The target is DES45_104417, a UPF0102 family protein from Hyphomicrobiales, and the binder is a nanobody (VHH). The site on the target spans helix, strand and loop, mixing hydrophobic side chains with charged ones.

Target sequence: MRNALERRRATFLRGLGAERVALLFLLMKGYRPLARRYAAAGGEIDLIVMRGDTIAFVEVKARGLMDDALAAITPAKRRRFSRAARAWLSRHPWAATKTWRADAVFVAPRRWPRHLPAAFELEMS

Starting nanobody: DVQLQASGGGSVQAGGSLRLSCVASQNISSFIVMGWYRQVPGSQRERVALITNDGIIYAGSVEGRFTISRDNAKNSIYLQMNNLKPEDSAVYYCRAFSKREYWGQGTQVTVSS

Here is the predicted structure of the unmutated complex.
Amino acid sequence: MRNALERRRATFLRGLGAERVALLFLLMKGYRPLARRYAAAGGEIDLIVMRGDTIAFVEVKARGLMDDALAAITPAKRRRFSRAARAWLSRHPWAATKTWRADAVFVAPRRWPRHLPAAFELEMS
Amino acid sequence: DVQLQASGGGSVQAGGSLRLSCVASQNISSFIVMGWYRQVPGSQRERVALITNDGIIYAGSVEGRFTISRDNAKNSIYLQMNNLKPEDSAVYYCRAFSKREYWGQGTQVTVSS
């Protein structure tokens, strides 16, 4: 019982650390932050960032195999993620002319993060 | 505008191989991601493989059996499919992204027991 609670806390804390690592990595690549842990319309987006003409809605995946992490982004999760992206865009009309994409950042201990641009299609309709 | 043309599908027995090709009408070096998706009737399209400048990612169900590659000189990506299984039967679609999504016409792959 205690081990299960400690594992849940460790996973939560690791997730929080992974989002900071992902943000720092994206900053080094020239992205600027627009939002963190944005929640709207029943969905959540870990990071929203911008570079040049591109706004990226970012899902951060902590330690694990990359193929498993991508498989965990189910159709239902993509729908919720896209609803949150549309909600954010509705509140930021200046972003209407930008390129919008859904990115993933994979973070593992003692490894360089991997950034996958356009990891899945945003559902904008 | 940009056109993606997929080919190479067909019928094969389980254990066989096929090679899919996707030719773009423009220089593919401008795409930040290209890849293959597949769809069976009544289901959503699922990711098979993606290729970017930073690496390649496979779906777990095809890893070790499928290989994606890119040839910038021919404006093409390929999917080498080995050890095919009946569950690999689907319409395969080529995808590219630069400023927007581009999808090719599907090519049917049918794997029989």

Numbering runs sequentially along each chain and follows no antibody scheme. All structures and outcomes here are computed, not measured, and real binding may differ.

At the start, the binder's CDR2 residue Ile57 rests on target Met66, Leu70 and Leu116. In CDR3, Phe97 lies against target Thr99, Arg101 and Ala118, Arg95 hydrogen-bonds to the backbone of target Ala118, and Glu101 sits beside the like-charged target Glu121. Binder Ile32 in CDR1 meets target Arg101, while framework residues Gln44 and Arg47 touch target Pro75 and Leu70, respectively. Each mutant is made from and compared with the incumbent, the best design so far, and its mutations are kept only if it takes over.

## Mutant 1

Q: What does F97S+S98Q do in CDR3?

A: It is predicted to be very damaging, and no reliable pose emerges. Serine at binder position 97 lacks the ring that covers target Thr99, Arg101 and Ala118. That loss is a plausible cause, though the neighbouring glutamine may contribute.

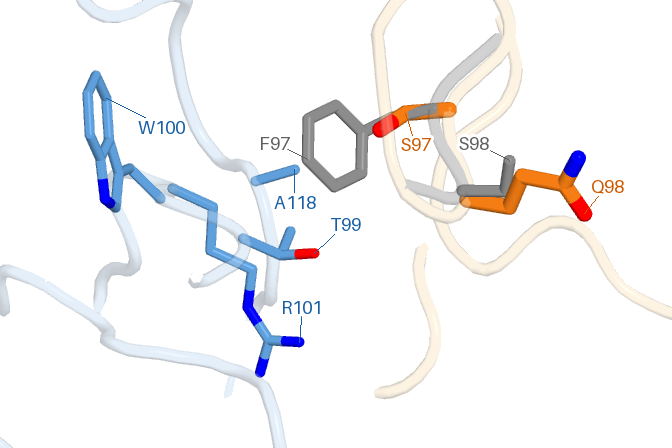
F97S+S98Q is overlaid on the incumbent's pose, with old side chains in gray, new ones in orange, and target Thr99, Trp100, Arg101 and Ala118 in blue. The close-ups each come from a single predicted structure, whose polar contacts are dashed; only those that persist from model to model count as bonds in the text.

## Mutant 2

Q: How does G55L+I57Y+F97L+E101K fare?

A: Predicted binding is far weaker. Binder Lys101 could in principle attract target Glu121, but the hydrophobic contacts of binder Ile57 and Phe97 are altered at the same time. The nanobody cannot be placed confidently, so the charge reversal cannot be judged.

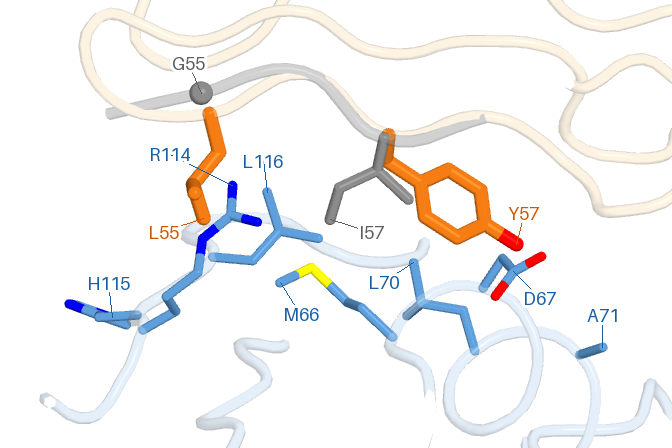
I57Y and G55L are laid onto the incumbent's pose near target Met66, Leu70, Arg114 and Leu116.

## Mutant 3

Q: What comes of V33Y+D54W+G55W+Y58K?

A: The set is predicted to impair binding severely. All four original binder residues only graze the target, Val33 beside target Pro117 and Ala118. Three new aromatic side chains may be too much bulk, but there is no dependable pose to show it.

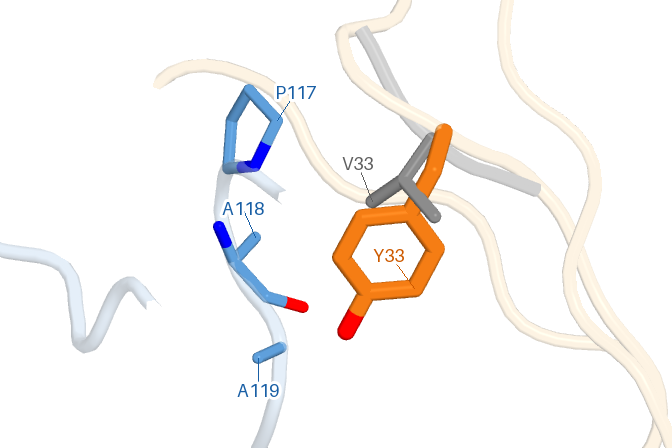
V33Y is superimposed on the incumbent's pose beside target Pro117, Ala118 and Ala119.

## Mutant 4

Q: How does the complex respond to I32S+D54V+I56L+I57Y?

A: These mutations are predicted to destabilize it greatly, leaving its geometry uncertain. Binder Ser32 offers target Arg101 less surface than isoleucine does, and binder Tyr57 may fit poorly among target Met66, Leu70 and Leu116.

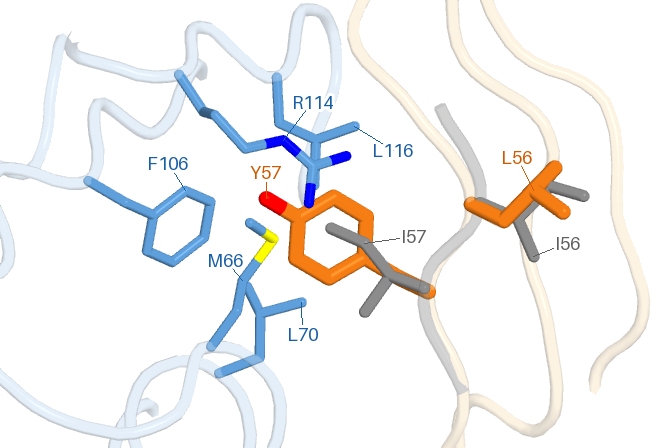
I57Y and I56L appear on the incumbent's pose with target Met66, Leu70, Arg114 and Leu116.

## Mutant 5

Q: What is the effect of D54A+F97Y?

A: Predicted binding is weaker. Binder Ala54 gains a backbone hydrogen bond to target Arg114, and binder Thr52 and Trp103 settle against target Leu116 and Glu121, respectively. Binder Tyr97 keeps target Arg101 and Ala118 but loses Thr99. Its added hydroxyl may suit this spot poorly enough to outweigh the gains, although neither mutation is tested alone.

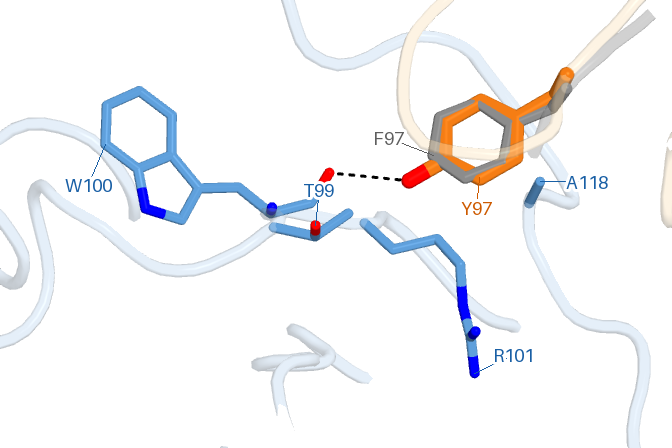
F97Y is shown with target Thr99, Trp100, Arg101 and Ala118.

## Mutant 6

Q: Where does D54K+F97Y+S98D+K99G lead?

A: It is predicted to be highly damaging, with no trustworthy pose. Binder Lys54 brings positive charge near target Lys29 and Arg114, while glycine at binder position 99 may loosen CDR3. Either could add to any cost of F97Y.

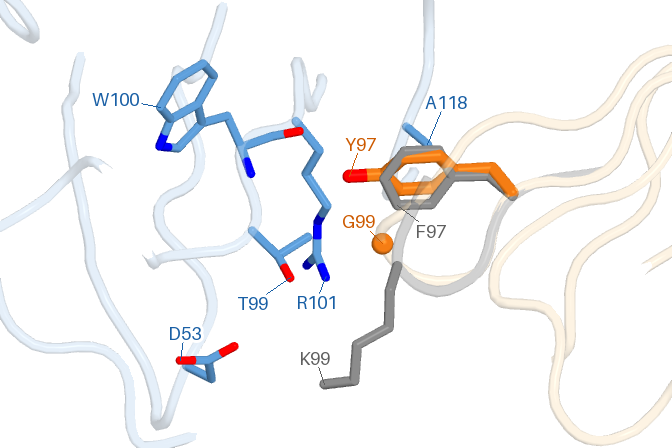
F97Y and K99G are overlaid on the incumbent's pose near target Thr99, Arg101 and Ala118.

## Mutant 7

Q: What happens with V33E+Y58R+R95Y+E101D?

A: Binding is predicted to be much weaker, and the nanobody's placement is unresolved. Replacing binder Arg95 probably forfeits its hydrogen bond to the backbone of target Ala118. Binder Glu33 would also put a charge beside nonpolar target Pro117 and Ala118.

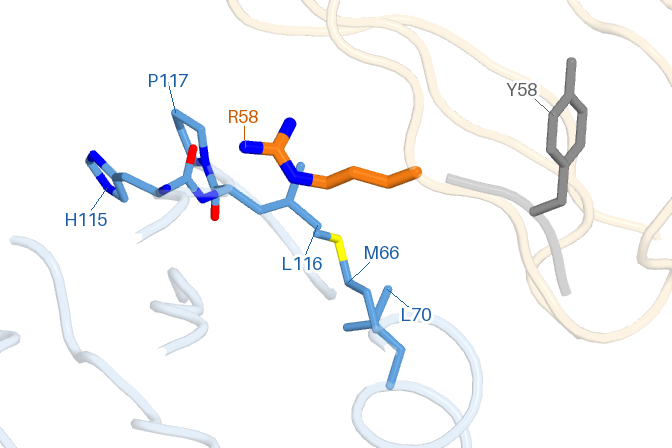
Y58R is laid onto the incumbent's pose with target Met66, Leu70 and Leu116.

## Mutant 8

Q: How do the charges of D54K+I57E affect the complex?

A: They are predicted to destabilize it sharply. Burying binder Glu57 against target Met66, Leu70 and Leu116 would be costly, and binder Lys54 may repel target Lys29 and Arg114. Without a credible pose, both remain inferences.

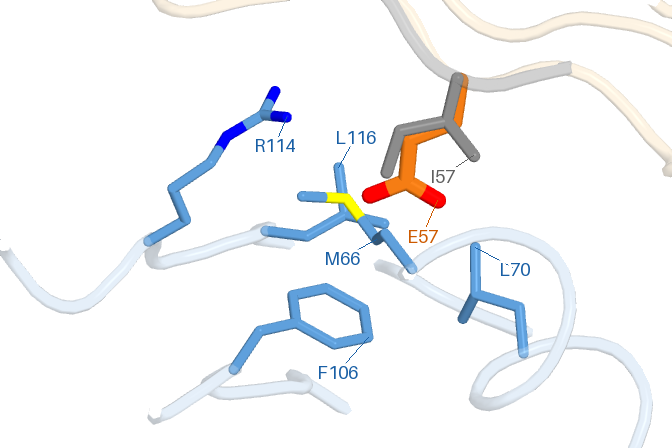
I57E is superimposed on the incumbent's pose among target Met66, Leu70 and Leu116.

## Mutant 9

Q: What follows from D54W+I56E+I57M+F97Q?

A: The combination is predicted to impair binding greatly, and no clear arrangement results. Methionine keeps binder position 57 hydrophobic, but glutamine removes the ring facing target Thr99, Arg101 and Ala118. That makes F97Q a suspect among the four.

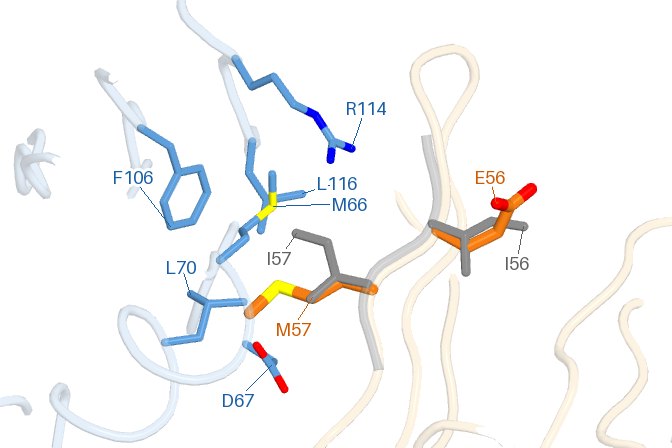
I57M and I56E appear on the incumbent's pose near target Met66, Leu70, Arg114 and Leu116.

## Mutant 10

Q: What does I32L+L50D+Y58D+S98G change?

A: It is predicted to be tolerated, roughly matching the incumbent without replacing it. The pose differs, however: binder residue 32 leaves target Arg101 for Leu23 and Arg36, and binder Asp50 brushes target Leu27. The tie therefore says little about how these mutations suit the original site.

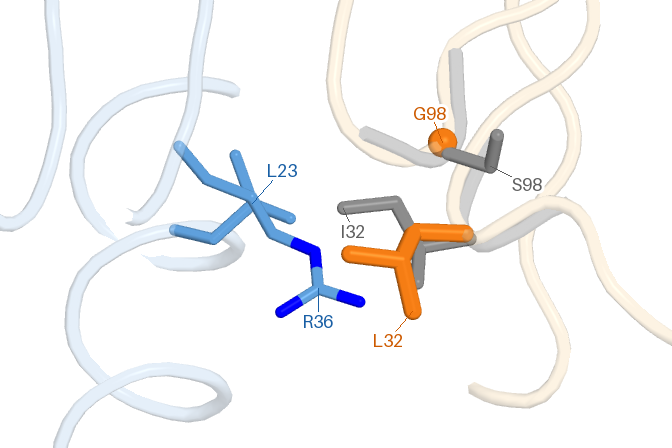
I32L and S98G are shown by target Leu23 and Arg36, with the old binder laid onto the new pose.

## Mutant 11

Q: How do the hydrophobic swaps I57L+F97V turn out?

A: Predicted binding is far weaker, with no reliable pose. Leucine preserves the size of binder Ile57, whereas valine is much smaller than binder Phe97. It may be unable to span target Thr99, Arg101 and Ala118.

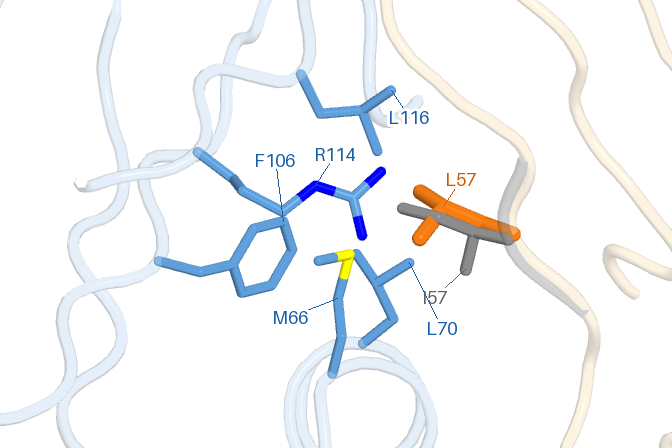
I57L is overlaid on the incumbent's pose beside target Met66, Leu70 and Leu116.

## Mutant 12

Q: What does T52W+I57L do in CDR2?

A: It is predicted to be advantageous and becomes the incumbent. Where binder Thr52 only skims target Leu116, Trp52 lies against target Met66, Leu116 and Pro117 and hydrogen-bonds to the backbone of His115. Binder Leu57 keeps target Met66 and Leu70, trading Leu116 for Asp67.

Tryptophan offers both a broad nonpolar face and a hydrogen bond donor, which plausibly suits this patch, though the gain belongs to the pair. The presence of Leu57 here also suggests that F97V is the larger problem in mutant 11.

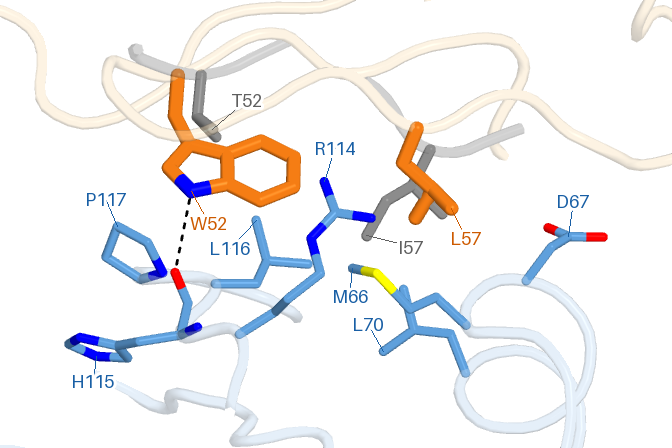
T52W+I57L is shown with target Met66, Asp67, Leu70, His115, Leu116 and Pro117.

## Mutant 13

Q: How does G55A+I56E+Y58E+F97H compare with the new incumbent?

A: It is predicted to be very damaging. Binder His97 retains target Arg101 and Ala118 but loses Thr99. Binder Trp52 leaves target Met66, gaining Ala119 and a hydrogen bond to the Pro117 backbone. Binder Arg47 loses a salt bridge to target Asp67, and binder Leu50 parts from target Leu116. The cost may thus be spread across the interface.

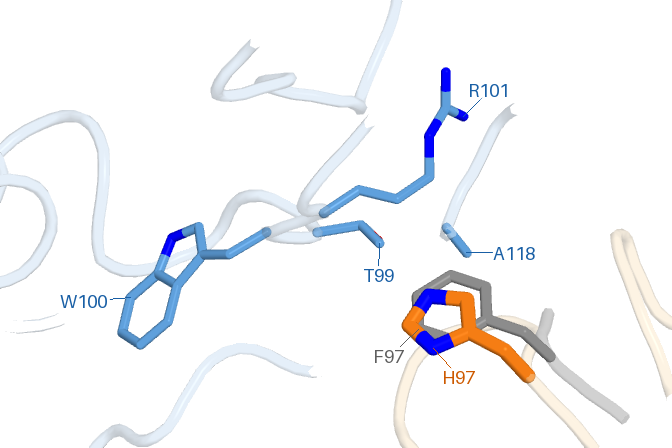
F97H is shown against target Thr99, Trp100, Arg101 and Ala118.

## Mutant 14

Q: What results from N53P+D54S+G55Y+A59R?

A: The set is predicted to improve binding, and all four mutations join the incumbent. Binder Tyr55 lies against target Arg114 and Leu116, which glycine hardly reaches. Binder Ser54 gives up the aspartate's salt bridge to target Lys29, binder Pro53 makes no lasting contact, and binder Arg59 only grazes the target.

The pose shifts too. Binder Val33 meets target Ala118 and binder Tyr37 hydrogen-bonds to target Glu121, while binder Arg47, Leu50 and Trp52 lose their respective links to target Asp67, Leu116 and Met66. The new ring is an appealing explanation, since aromatics pack well on arginine and leucine, but a reshaped loop could matter as much.

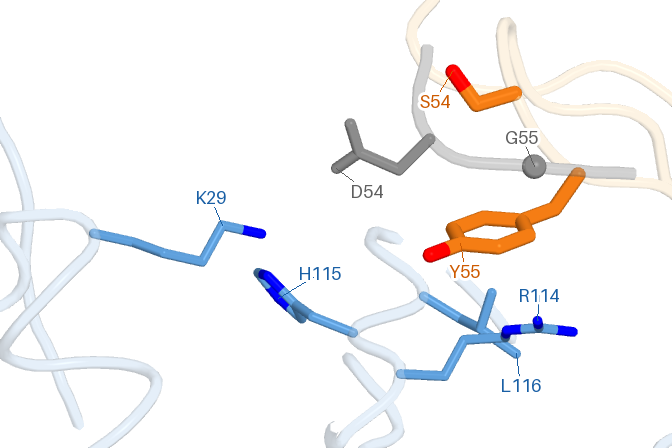
G55Y and D54S are shown with target Lys29, Arg114, His115 and Leu116.

## Mutant 15

Q: How does Y55W+F97E perform?

A: Predicted binding is much weaker. Binder Trp55 keeps the tyrosine's partners, target Arg114 and Leu116. Binder Glu97 holds only target Ala118, losing Thr99 and even the oppositely charged Arg101. This suggests that the patch rewards a ring more than a complementary charge.

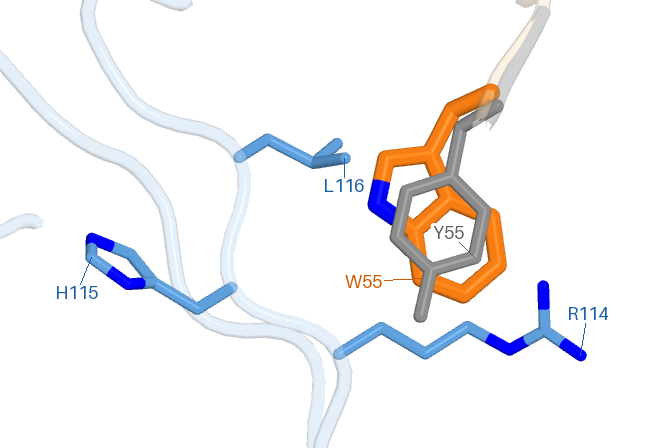
Y55W is shown beside target Arg114, His115 and Leu116.

## Mutant 16

Q: What about W52T+L57I+R59A+F97Y, which restores three starting residues?

A: It is predicted to destabilize the complex greatly. Binder Thr52 scarcely reaches target Leu116, whereas tryptophan covers Leu116 and Ala119 and bonds to the Pro117 backbone. Binder Ile57 regains target Met66, but binder Tyr97 again misses target Thr99, and binder Val33 and Tyr37 lose their hold on target Ala118 and Glu121. Several losses probably add up.

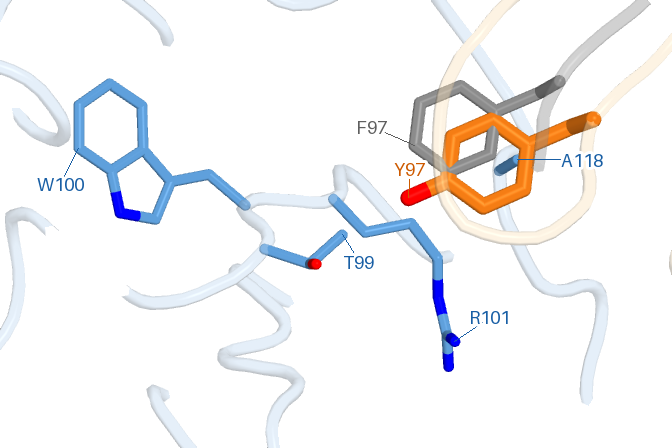
F97Y is drawn with target Thr99, Trp100, Arg101 and Ala118.

## Mutant 17

Q: What is the outcome of Y55R+F97I?

A: The pair is predicted to impair binding severely and yields no dependable pose. Binder Arg55 would face the like-charged target Arg114, and binder Ile97 lacks a flat ring to lay against target Arg101. Either could be responsible.

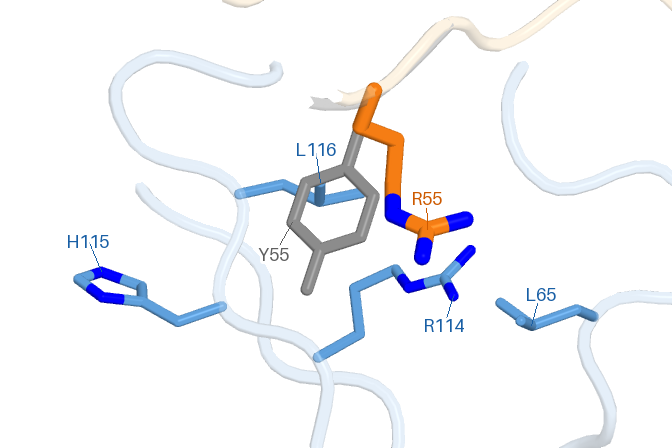
Y55R is laid onto the incumbent's pose near target Leu65, Arg114, His115 and Leu116.

## Mutant 18

Q: What does the double reversion W52T+Y55G show?

A: It is predicted to be highly damaging. Binder Thr52 just brushes target Leu116, and binder Gly55 has no steady partner. The pose shifts, restoring the salt bridge from binder Arg47 to target Asp67 but separating binder Tyr37 from target Glu121. The two aromatics appear important together, although their individual shares are unknown.

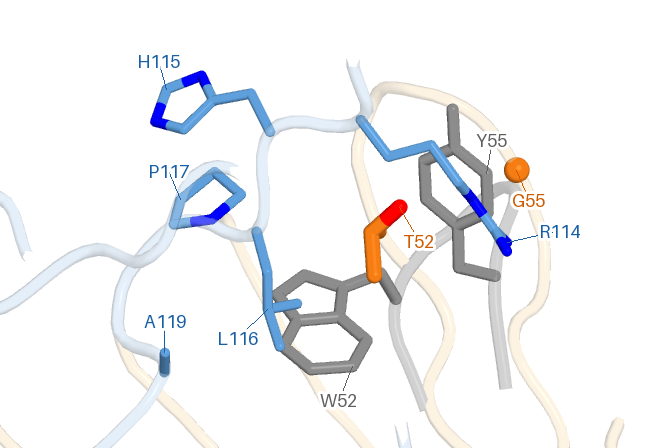
W52T+Y55G is shown with target Arg114, Leu116, Pro117 and Ala119.

## Mutant 19

Q: How does I32G+L50A+R59W+K99R fare?

A: Predicted binding is far weaker, and the nanobody has no convincing placement. Binder Ile32 rests on target Pro117 in the incumbent, and binder Leu50 on target Leu70 and Ala119. Trimming both may leave gaps, though the other two mutations cannot be cleared.

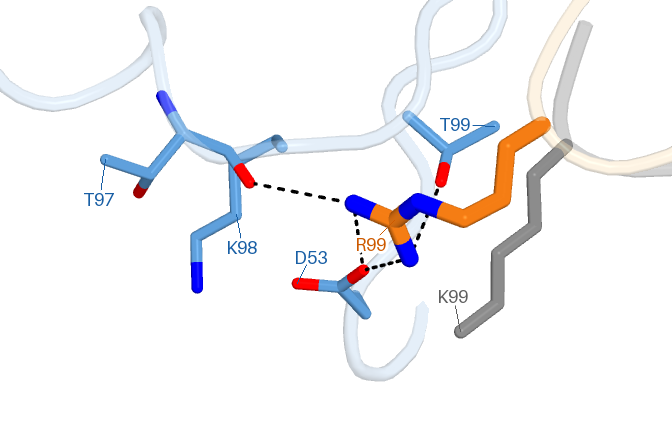
K99R is overlaid on the incumbent's pose near target Asp53, Thr97, Lys98 and Thr99.

## The design and its target

The best design overall is mutant 14, which carries T52W+N53P+D54S+G55Y+I57L+A59R relative to the start. Its predicted binding is far stronger than the starting nanobody's, and its interface is modelled with confidence.

Final nanobody: DVQLQASGGGSVQAGGSLRLSCVASQNISSFIVMGWYRQVPGSQRERVALIWPSYILYRGSVEGRFTISRDNAKNSIYLQMNNLKPEDSAVYYCRAFSKREYWGQGTQVTVSS

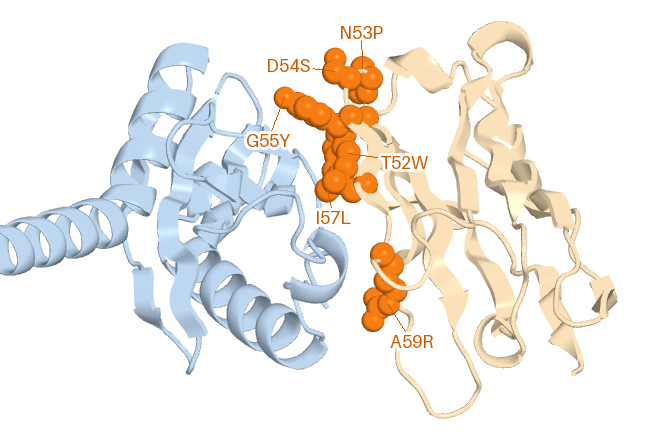
The final complex is shown with the target in pale blue, the binder in pale orange, and side chains that differ from the start as orange spheres.

The predictions favor a hydrophobic, aromatic CDR2. Binder Trp52 covers target Leu116 and Ala119 and hydrogen-bonds to the Pro117 backbone, while binder Tyr55 lies along target Arg114 and Leu116. Leucines at binder positions 50 and 57 cover target Leu70, and in CDR1 the aliphatic Ile32 and Val33 meet target Pro117 and Ala118. In CDR3, phenylalanine is favored at position 97, against target Thr99, Arg101 and Ala118. Every mutant replacing it fares worse, even with tyrosine, though each also carries other mutations.

Polar contacts complete the modelled interface. Binder Arg95 bonds to the backbone of target Ala118, and binder Arg47 to that of target Leu70 and Ile73. Target Glu121 takes a salt bridge from binder Arg47 and a hydrogen bond from binder Tyr37.

The predictions argue against removing the rings at binder positions 52, 55 and 97 and, more tentatively, against placing charges at 55 or 57 or trimming 32 and 50 together. They favor broad nonpolar side chains over the target's stretch from Leu116 to Ala119, supported by hydrogen bonds to its backbone.